# Mutating a minibinder against ribosomal protein S24e

Our target is the archaeal 30S ribosomal protein S24e.

Target sequence: MQVIDRKDNPLLNRVEIRFVWDHPNSPTPDLSQMVSAAAKAEPGSKEELIFIKNVSTRFGMPRTTGLALVYSTEEASSIEPDFIVERHKKVRGDDSVADGEGGDE

Starting binder: GEFYDFIEEKELRRNLKIIWRLGKEIYEEEGGYSSNEKAARKFLRKIKKLVKSKRIRRNLRRIKKLLEKKIEEEDNEYYDRAWDLVILVLLL

Predicted complex (target, then binder):
């Protein structure tokens, strides 16, 4: 994961990380992989407070872009739409098994 | 078309358009309002005058519901930005 841009958003109590992920000869990264990589890119973050959005893989290119929102607290993260929260709950912890078939969501 | 055209009710669409225009300065440079603290503070000052209206706050809650449904249907950066702006205004 390559961080293109990092912005601190004090109004929403989050860090906004725009990233590029090059995956030649590899499948598109799944949600769990992107959360884990964003956590490594933002020291002191908690994976349960990271939300991935706007994931796009360009046609014919092994390159995926996205936005990682890193919240400071659970209260801050409560502004996320419910379906986004549920999507990330499915991949957090040990529930991230083979359901992620090469990024085919 | 503009991204907010999915809102059929003219008053709601006008309210969202106003908030979007006021937040545009924040998004044009860096794609987010955190990168320009001065623009964010200016946005909040201008929006405070608008949100003193109970009618506008009620309309924004309706817009929030419409945006949530639209975001679930379609992953689009503009809907996410609008969501953040509406939430920011409602927090005031």
């Amino acid at each position: 994961m390559q961080v293109i841009d990092r912005k601190d958003n004090p109004l929403l109590n989050r860090v906004e990380i725009r990233f590029v992920w090059d995956h030649p000869n590899s499948p598109t990264p799944d949600l769990s992989q992107m959360v884990s990589a964003a956590a490594k890119a933002e020291p002191g973050s908690k994976e349960e407070l990271i939300f991935i959005k706007n994931v796009s893989t360009r046609f014919g290119m092994p390159r995926t872009t996205g936005l990682a929102l890193v919240y400071s607290t659970e209260e801050a993260s409560s502004i996320e739409p419910d379906f986004i929260v549920e999507r990330h709950k499915k991949v957090r912890g040990d529930d991230s098994v083979a359901d992620g078939e090469g990024g085919d969501e | 078309g503009e991204f907010y055209d999915f809102i059929e009710e003219k008053e709601l669409r006008r309210n969202l358009k106003i908030i979007w225009r006021l937040g545009k300065e924040i998004y044009e440079e860096e794609g987010g309002y955190s990168s320009n603290e001065k623009a964010a503070r200016k946005f909040l000052r201008k929006i405070k005058k608008l949100v003193k209206s109970k009618r506008i706050r009620r309309n924004l809650r309706r817009i929030k519901k419409l945006l949530e449904k639209k975001i679930e249907e379609e992953d689009n950066e503009y809907y996410d930005r609008a969501w953040d702006l509406v939430i920011l205004v409602l927090l005031l």

Every structure and outcome here is predicted by computation, and none is measured.

## Trial 1: Ile26 to Leu, Asp80 to Thr, Trp83 to Tyr

In the binder's fourth helix, Asp80 forms a salt bridge with target Lys53 and a hydrogen bond with target Asn54. Binder Trp83 hydrogen-bonds to the target's Ile79 backbone and rests on its Pro81, while Ile26, in helix 1, has no stable contact.

The short version: likely better binding, so this variant becomes the incumbent, the design we build on. Thr80 and Tyr83 keep those contacts except the salt bridge, and Leu26 stays unengaged. Binder Glu68 also loses a backbone bond and a possible repulsion with target Asp82. We cannot credit any single mutation.

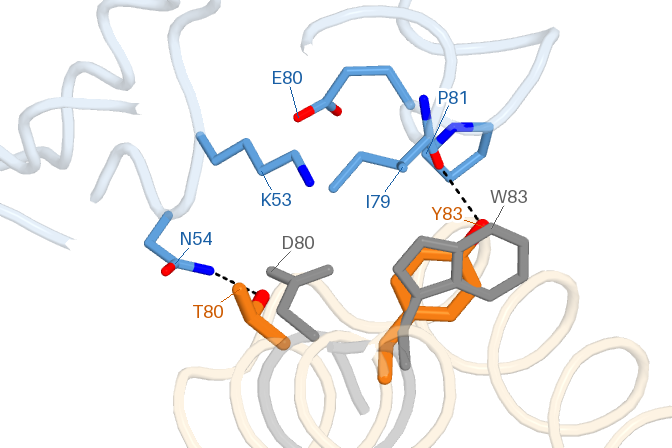
Trp83 to Tyr and Asp80 to Thr, old side chains gray and new orange, with target Lys53, Asn54, Ile79, Glu80 and Pro81 in blue. Only one of the repeated predictions is pictured each time, with dashes for its possible hydrogen bonds; the description keeps to bonds found in a majority of the models.

## Trial 2: Glu9 to Asp

Glu9 sits in a binder loop with no lasting target contact. Shortening it is predicted to benefit binding, and we carry it forward. Asp9 finds no partner either, so the contacts offer no explanation.

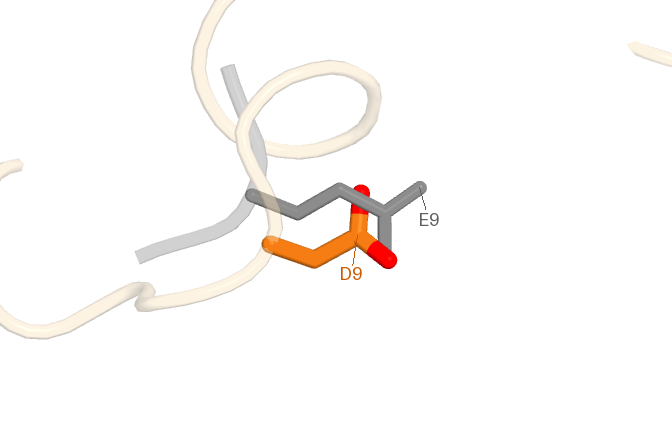
Glu9 to Asp, with no target residue near enough to draw.

## Trial 3: Glu72 to Asp, Asp75 to Glu

Binder Glu72, in helix 3, leans on target Phe83. Asp75, in the following loop, hydrogen-bonds to the target's Asn54 and Val55.

In the modelled complex, this variant binds far less favorably than the incumbent. Asp72 still touches Phe83. Glu75 reaches the target's Lys53 and Arg87 but keeps only the Asn54 backbone bond, suggesting that the longer side chain fits poorly.

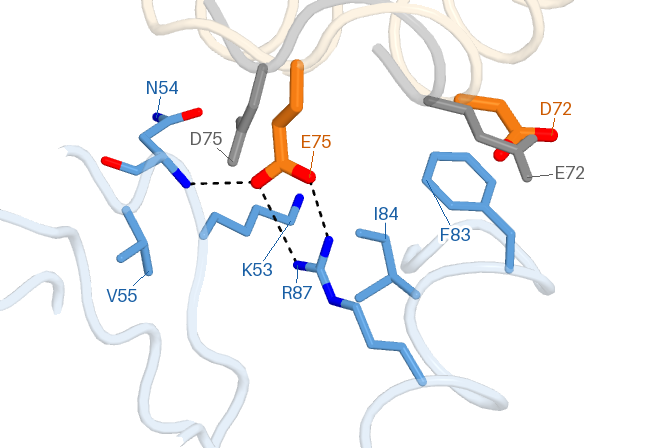
Asp75 to Glu and Glu72 to Asp, with target Lys53, Asn54, Val55, Phe83 and Arg87.

## Trial 4: Ile71 to Leu, Asp84 to Leu

Binder Ile71, in helix 3, also touches target Phe83. Asp84, in helix 4, lies against target Leu12 and pairs with target Arg14, near the target's like-charged Glu16.

In short: likely much worse binding. No reliable pose emerges. Leucine cannot replace a salt bridge, which is a plausible cause, though either mutation could contribute.

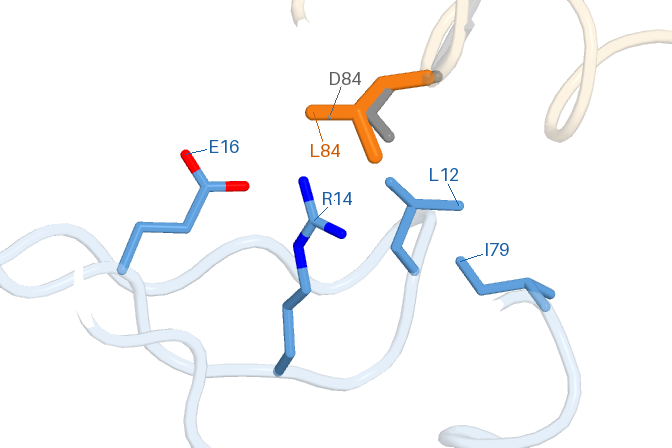
Asp84 to Leu, overlaid on the earlier pose, with target Leu12, Arg14, Glu16 and Ile79.

## Trial 5: Tyr33 to Lys, Thr80 to Trp

Tyr33, in a binder loop, lies against target Asn9 and Leu11, while binder Thr80 bonds to target Asn54.

This pair is predicted to be strongly detrimental to binding. Lys33 disengages. Trp80 spreads over the target's Lys53, Pro81, Phe83 and Ile84, but its Asn54 bond goes, as does one from binder Asp75. The added packing apparently cannot cover the losses.

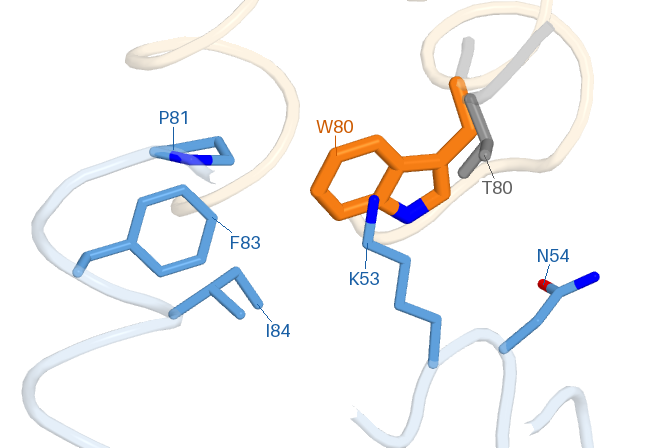
Thr80 to Trp, with target Lys53, Asn54, Pro81, Phe83 and Ile84.

## Trial 6: Tyr33 to Asp

Now the same tyrosine, beside target Asn9 and Leu11, changes alone. The variant is computed to bind less favorably than the incumbent. Asp33 holds no stable contact, probably because a short, charged side chain cannot supply the ring's packing surface.

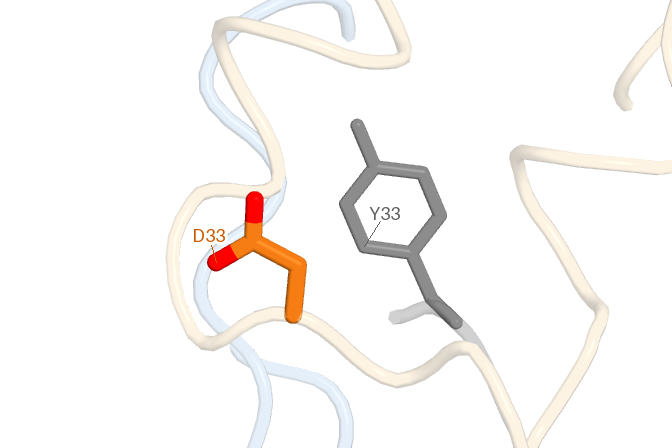
Tyr33 to Asp, with the old binder overlaid on the new pose and no target residue near enough to draw.

## Trial 7: Ile71 to Ala, Asp84 to Leu

We return to binder Ile71, on target Phe83, and binder Asp84, paired with target Arg14. The verdict: likely far worse binding, with no dependable placement on the target. Losing the acid is the common thread with trial 4, although trimming Ile71 may also cost packing.

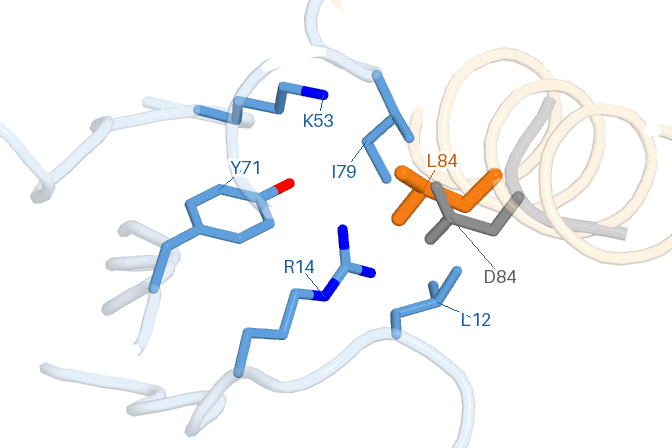
Asp84 to Leu, overlaid on the earlier pose, with target Leu12, Arg14, Lys53, Tyr71 and Ile79.

## Trial 8: Ile87 to Val, Leu88 to Ile

In binder helix 4, Ile87 touches target Ile79, and Leu88 touches target Leu11 and Leu12.

These mutations are predicted to help binding, and both join the incumbent. The new side chains keep the same partners, and binder Tyr33 gains target Asp8. A snugger hydrophobic fit is possible, but the contacts do not establish it.

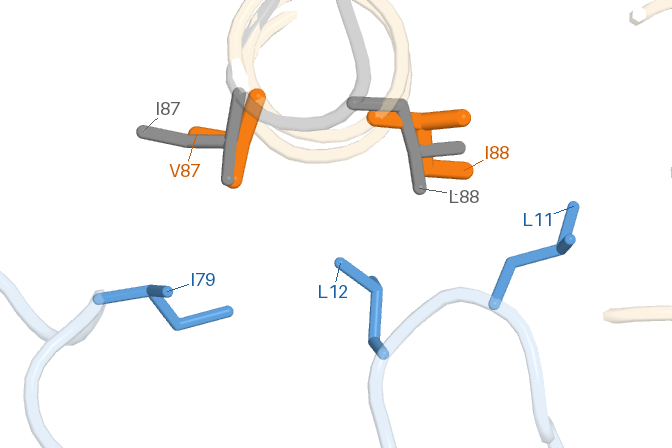
Leu88 to Ile and Ile87 to Val, with target Leu11, Leu12 and Ile79.

## Trial 9: Ser35 to Asp, Asp75 to Glu, Thr80 to Asp

Ser35, in a binder loop, hydrogen-bonds to the target's Asp8 backbone. Binder Asp75 and Thr80 both bond to target Asn54.

In the model, this variant binds less well than the incumbent. The pose shifts and those bonds disappear, though Glu75 pairs with target Arg87 and binder Asn36 takes up the Asp8 backbone. Letting go of Asn54 may be part of the cost.

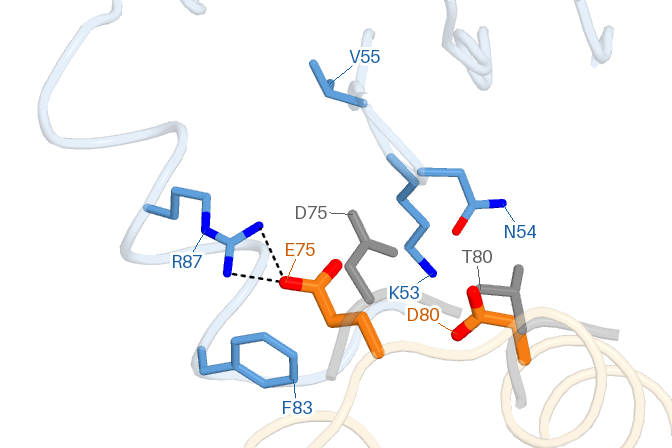
Asp75 to Glu and Thr80 to Asp, with target Lys53, Asn54, Val55, Phe83 and Arg87.

## Trial 10: Tyr33 to Ile, Glu72 to Leu, Asp84 to Ala

Here binder Tyr33 touches target Asp8 and Asn9, Glu72 touches target Phe83, and Asp84 pairs with target Arg14.

The short version: likely much worse binding. The model cannot place this binder with confidence. Removing the salt bridge is again a suspect, but the other mutations cloud the attribution.

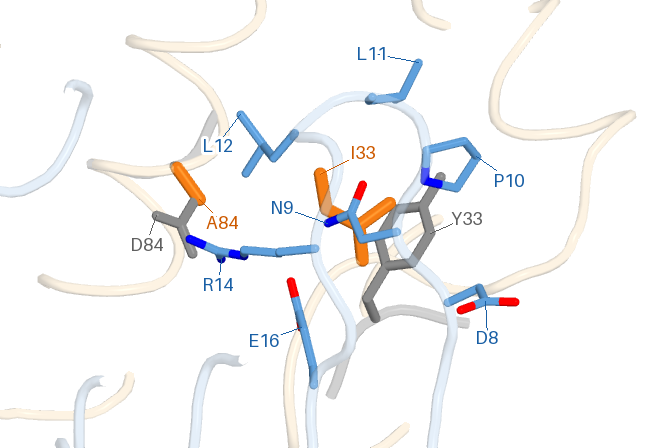
Tyr33 to Ile and Asp84 to Ala, overlaid on the earlier pose, with target Asp8 through Leu12, Arg14 and Glu16.

## Trial 11: Glu72 to Val

Binder Glu72 is a charged residue resting on the target's Phe83 ring. Valine here is predicted to be detrimental to binding. It still touches Phe83, but binder Tyr33 loses target Asn9 and binder Ser35 loses its backbone bond. Perhaps glutamate's length and helix preference matter more than hydrophobicity.

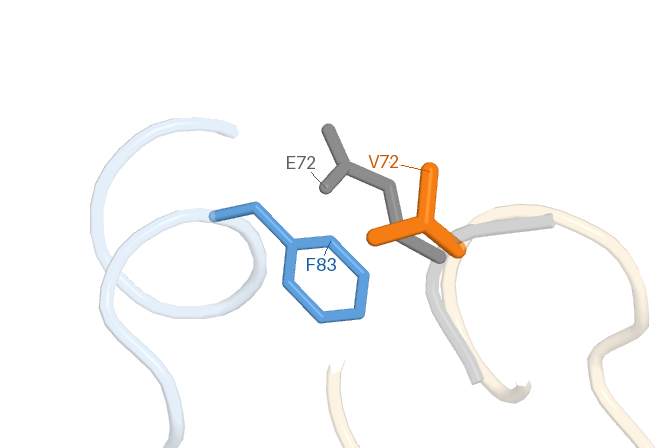
Glu72 to Val, with target Phe83.

## Trial 12: Leu44 to Tyr, Thr80 to Asn, Tyr83 to Val

Binder Leu44, in helix 2, grazes target Leu11. Thr80 bonds to target Asn54, and Tyr83 engages target Ile79 and Pro81.

The modelled variant binds far less favorably than the incumbent. Asn80 keeps its bond, but Tyr44 and Val83 have no stable partners, and binder Ser35 and Asp75 each lose hydrogen bonding. Valine's inability to reach as far as an aromatic ring is a likely contributor.

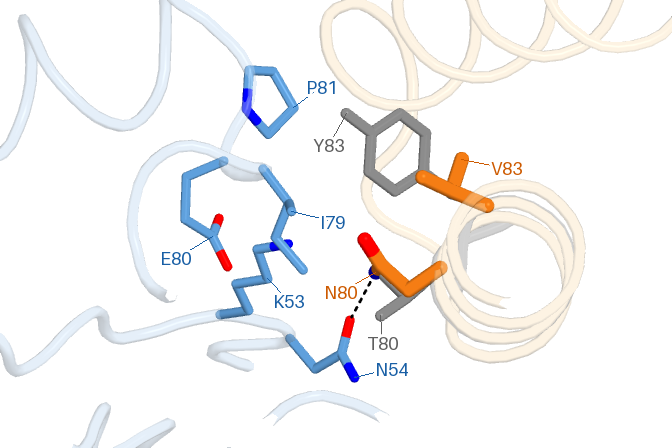
Thr80 to Asn and Tyr83 to Val, with target Lys53, Asn54, Ile79, Glu80 and Pro81.

## Trial 13: Gly32 to Gln

Gly32, in a binder loop, just brushes target Arg18. In brief: likely worse binding. Gln32 grazes target Asp5 instead, and binder Leu26 gains target Leu11. These contacts do not explain the drop; the loop may need glycine's backbone freedom.

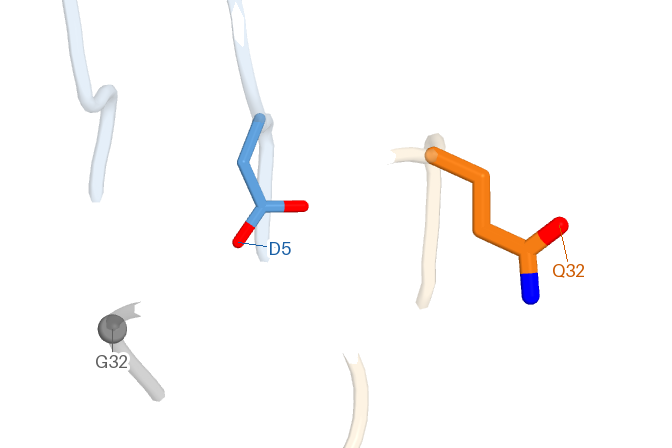
Gly32 to Gln, with target Asp5 and the old binder overlaid on the new pose.

## Trial 14: Glu68 to Ile, Leu92 to Gln

Binder Glu68, in helix 3, touches target Pro81, while the terminal Leu92 has no regular partner.

The pair is predicted to benefit binding, and we keep both. Ile68 covers target Pro81 and Phe83, Gln92 stays unengaged, and binder Leu26 gains target Leu11. A hydrophobic side chain plausibly suits those rings, though neither mutation is tested alone.

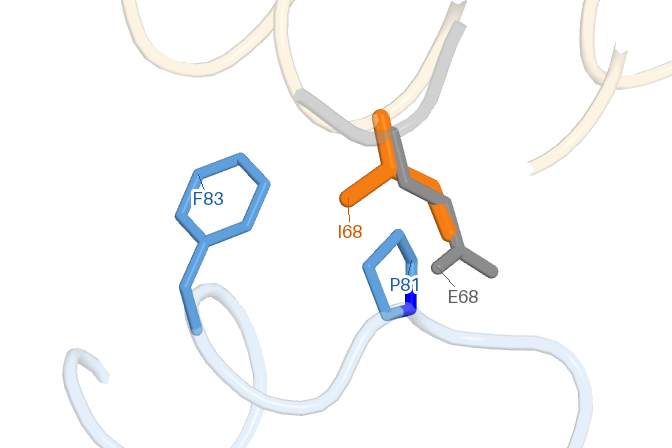
Glu68 to Ile, with target Pro81 and Phe83.

## Trial 15: Gly31 to Asp, Glu77 to Tyr

The binder's loop residue Gly31 skims target Arg18, which forms a salt bridge with Glu77 in binder helix 4.

In the computed complex, the variant binds about as favorably as the incumbent, which stays. Asp31 is unengaged, and Tyr77 lies against Arg18. That packing, with new backbone bonds to target Lys7 and Asp8, may offset the salt bridges lost here and at binder Glu28.

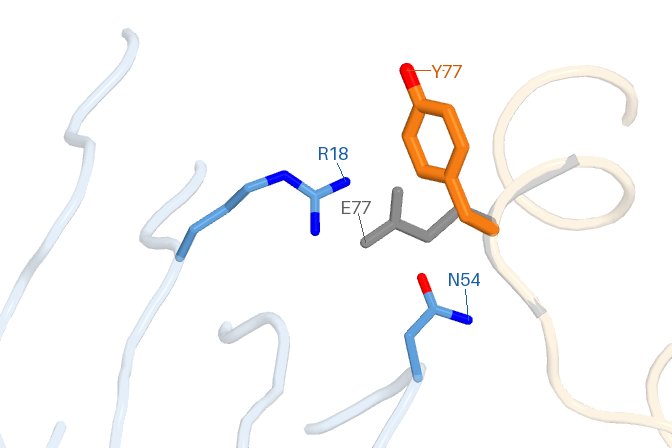
Glu77 to Tyr, with target Arg18 and Asn54.

## Trial 16: Tyr83 to Lys, Asp84 to Met

These binder neighbours face different partners: Tyr83 meets target Ile79 and Pro81, and Asp84 meets target Leu12 and Arg14.

The verdict: likely far worse binding, without a trustworthy pose. Removing both ring and acid probably undermines the helix's hold, though we cannot separate their effects.

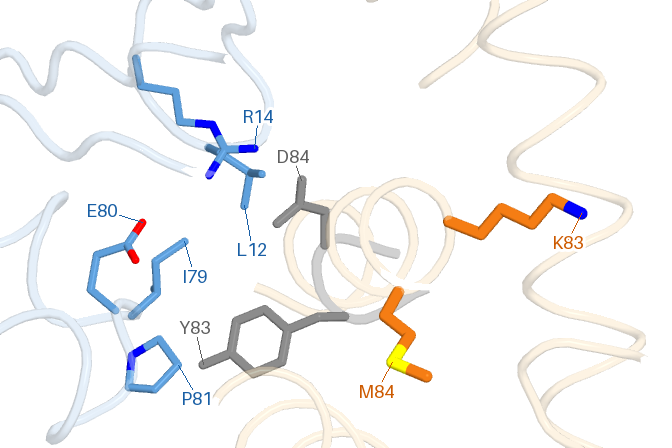
Tyr83 to Lys and Asp84 to Met, overlaid on the earlier pose, with target Leu12, Arg14, Ile79, Glu80 and Pro81.

## Trial 17: Gly31 to Asp, Ile88 to Val

Binder Gly31 lightly touches target Arg18, and Ile88 sits on target Leu11 and Leu12. Together, these mutations are predicted to be neutral for binding, and neither is kept. Asp31 has no stable partner, while Val88 retains both leucines, suggesting that a smaller hydrophobic residue suffices.

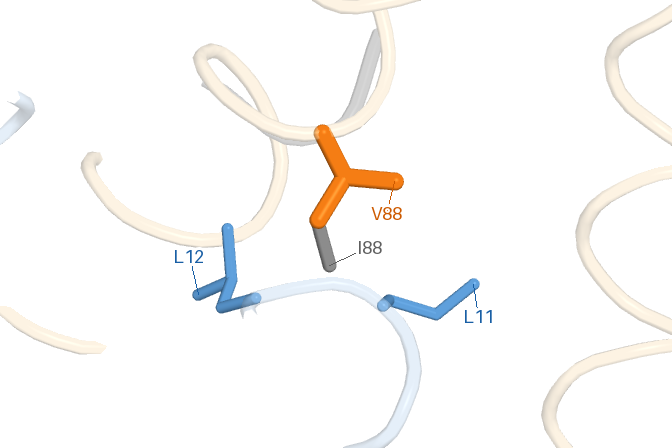
Ile88 to Val, with target Leu11 and Leu12.

## Trial 18: Glu28 to Asp

Glu28, in a binder loop, pairs with target Lys7 near the target's like-charged Asp5. The modelled variant binds about as well as the incumbent, which we retain. Asp28 stays near Asp5 and loses Lys7, but binder Glu30 gains a salt bridge with target Arg18, possibly compensating.

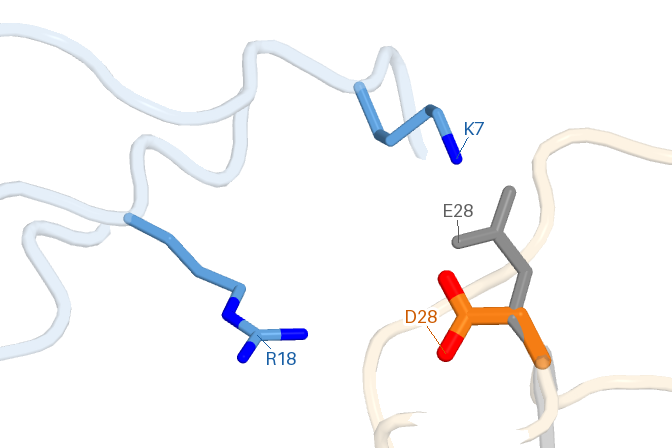
Glu28 to Asp, with target Lys7 and Arg18.

## What this target wants from a binder

The best design comes from trial 14 and includes the mutations of trials 1, 2 and 8. It has a confidently modelled interface and is predicted to bind far better than the start.

Final binder: GEFYDFIEDKELRRNLKIIWRLGKELYEEEGGYSSNEKAARKFLRKIKKLVKSKRIRRNLRRIKKLLIKKIEEEDNEYYTRAYDLVVIVLLQ

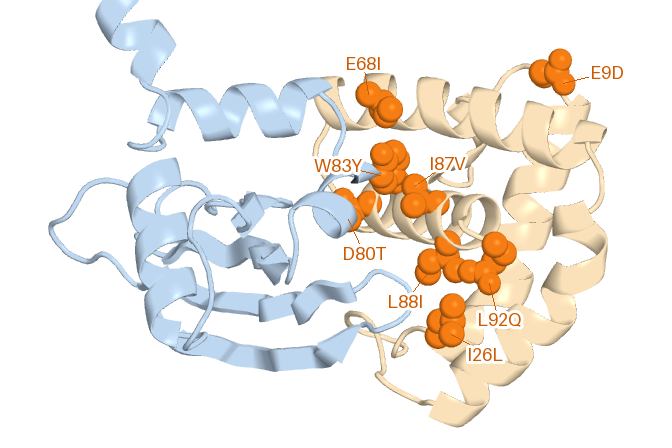
The final complex, target pale blue and binder pale orange, with side chains that differ from the start as orange spheres.

The predictions favor an interface built around binder helix 4. They favor Asp84 opposite target Arg14: every variant replacing it loses a reliable pose, although each carries other mutations. Beside it, they favor an aromatic hydrogen-bond donor at 83 and branched hydrophobic residues at 87 and 88, against target Ile79, Leu11 and Leu12.

Over the target's Pro81 and Phe83, the preferred binder residues are Ile68, Ile71 and Glu72. Around target Asn54, they are the short, polar Asp75 and Thr80, though that evidence comes from combined mutations. Near target Asp8 and Asn9, the binder loop does best with Gly32 and the Tyr33 ring.

The predictions argue directly against Gln32, Asp33 and Val72 in the binder, and more tentatively against lengthening Asp75, adding bulk at 80, or removing the ring at 83 or the acid at 84. Binder positions 28, 31 and 77 appear more forgiving.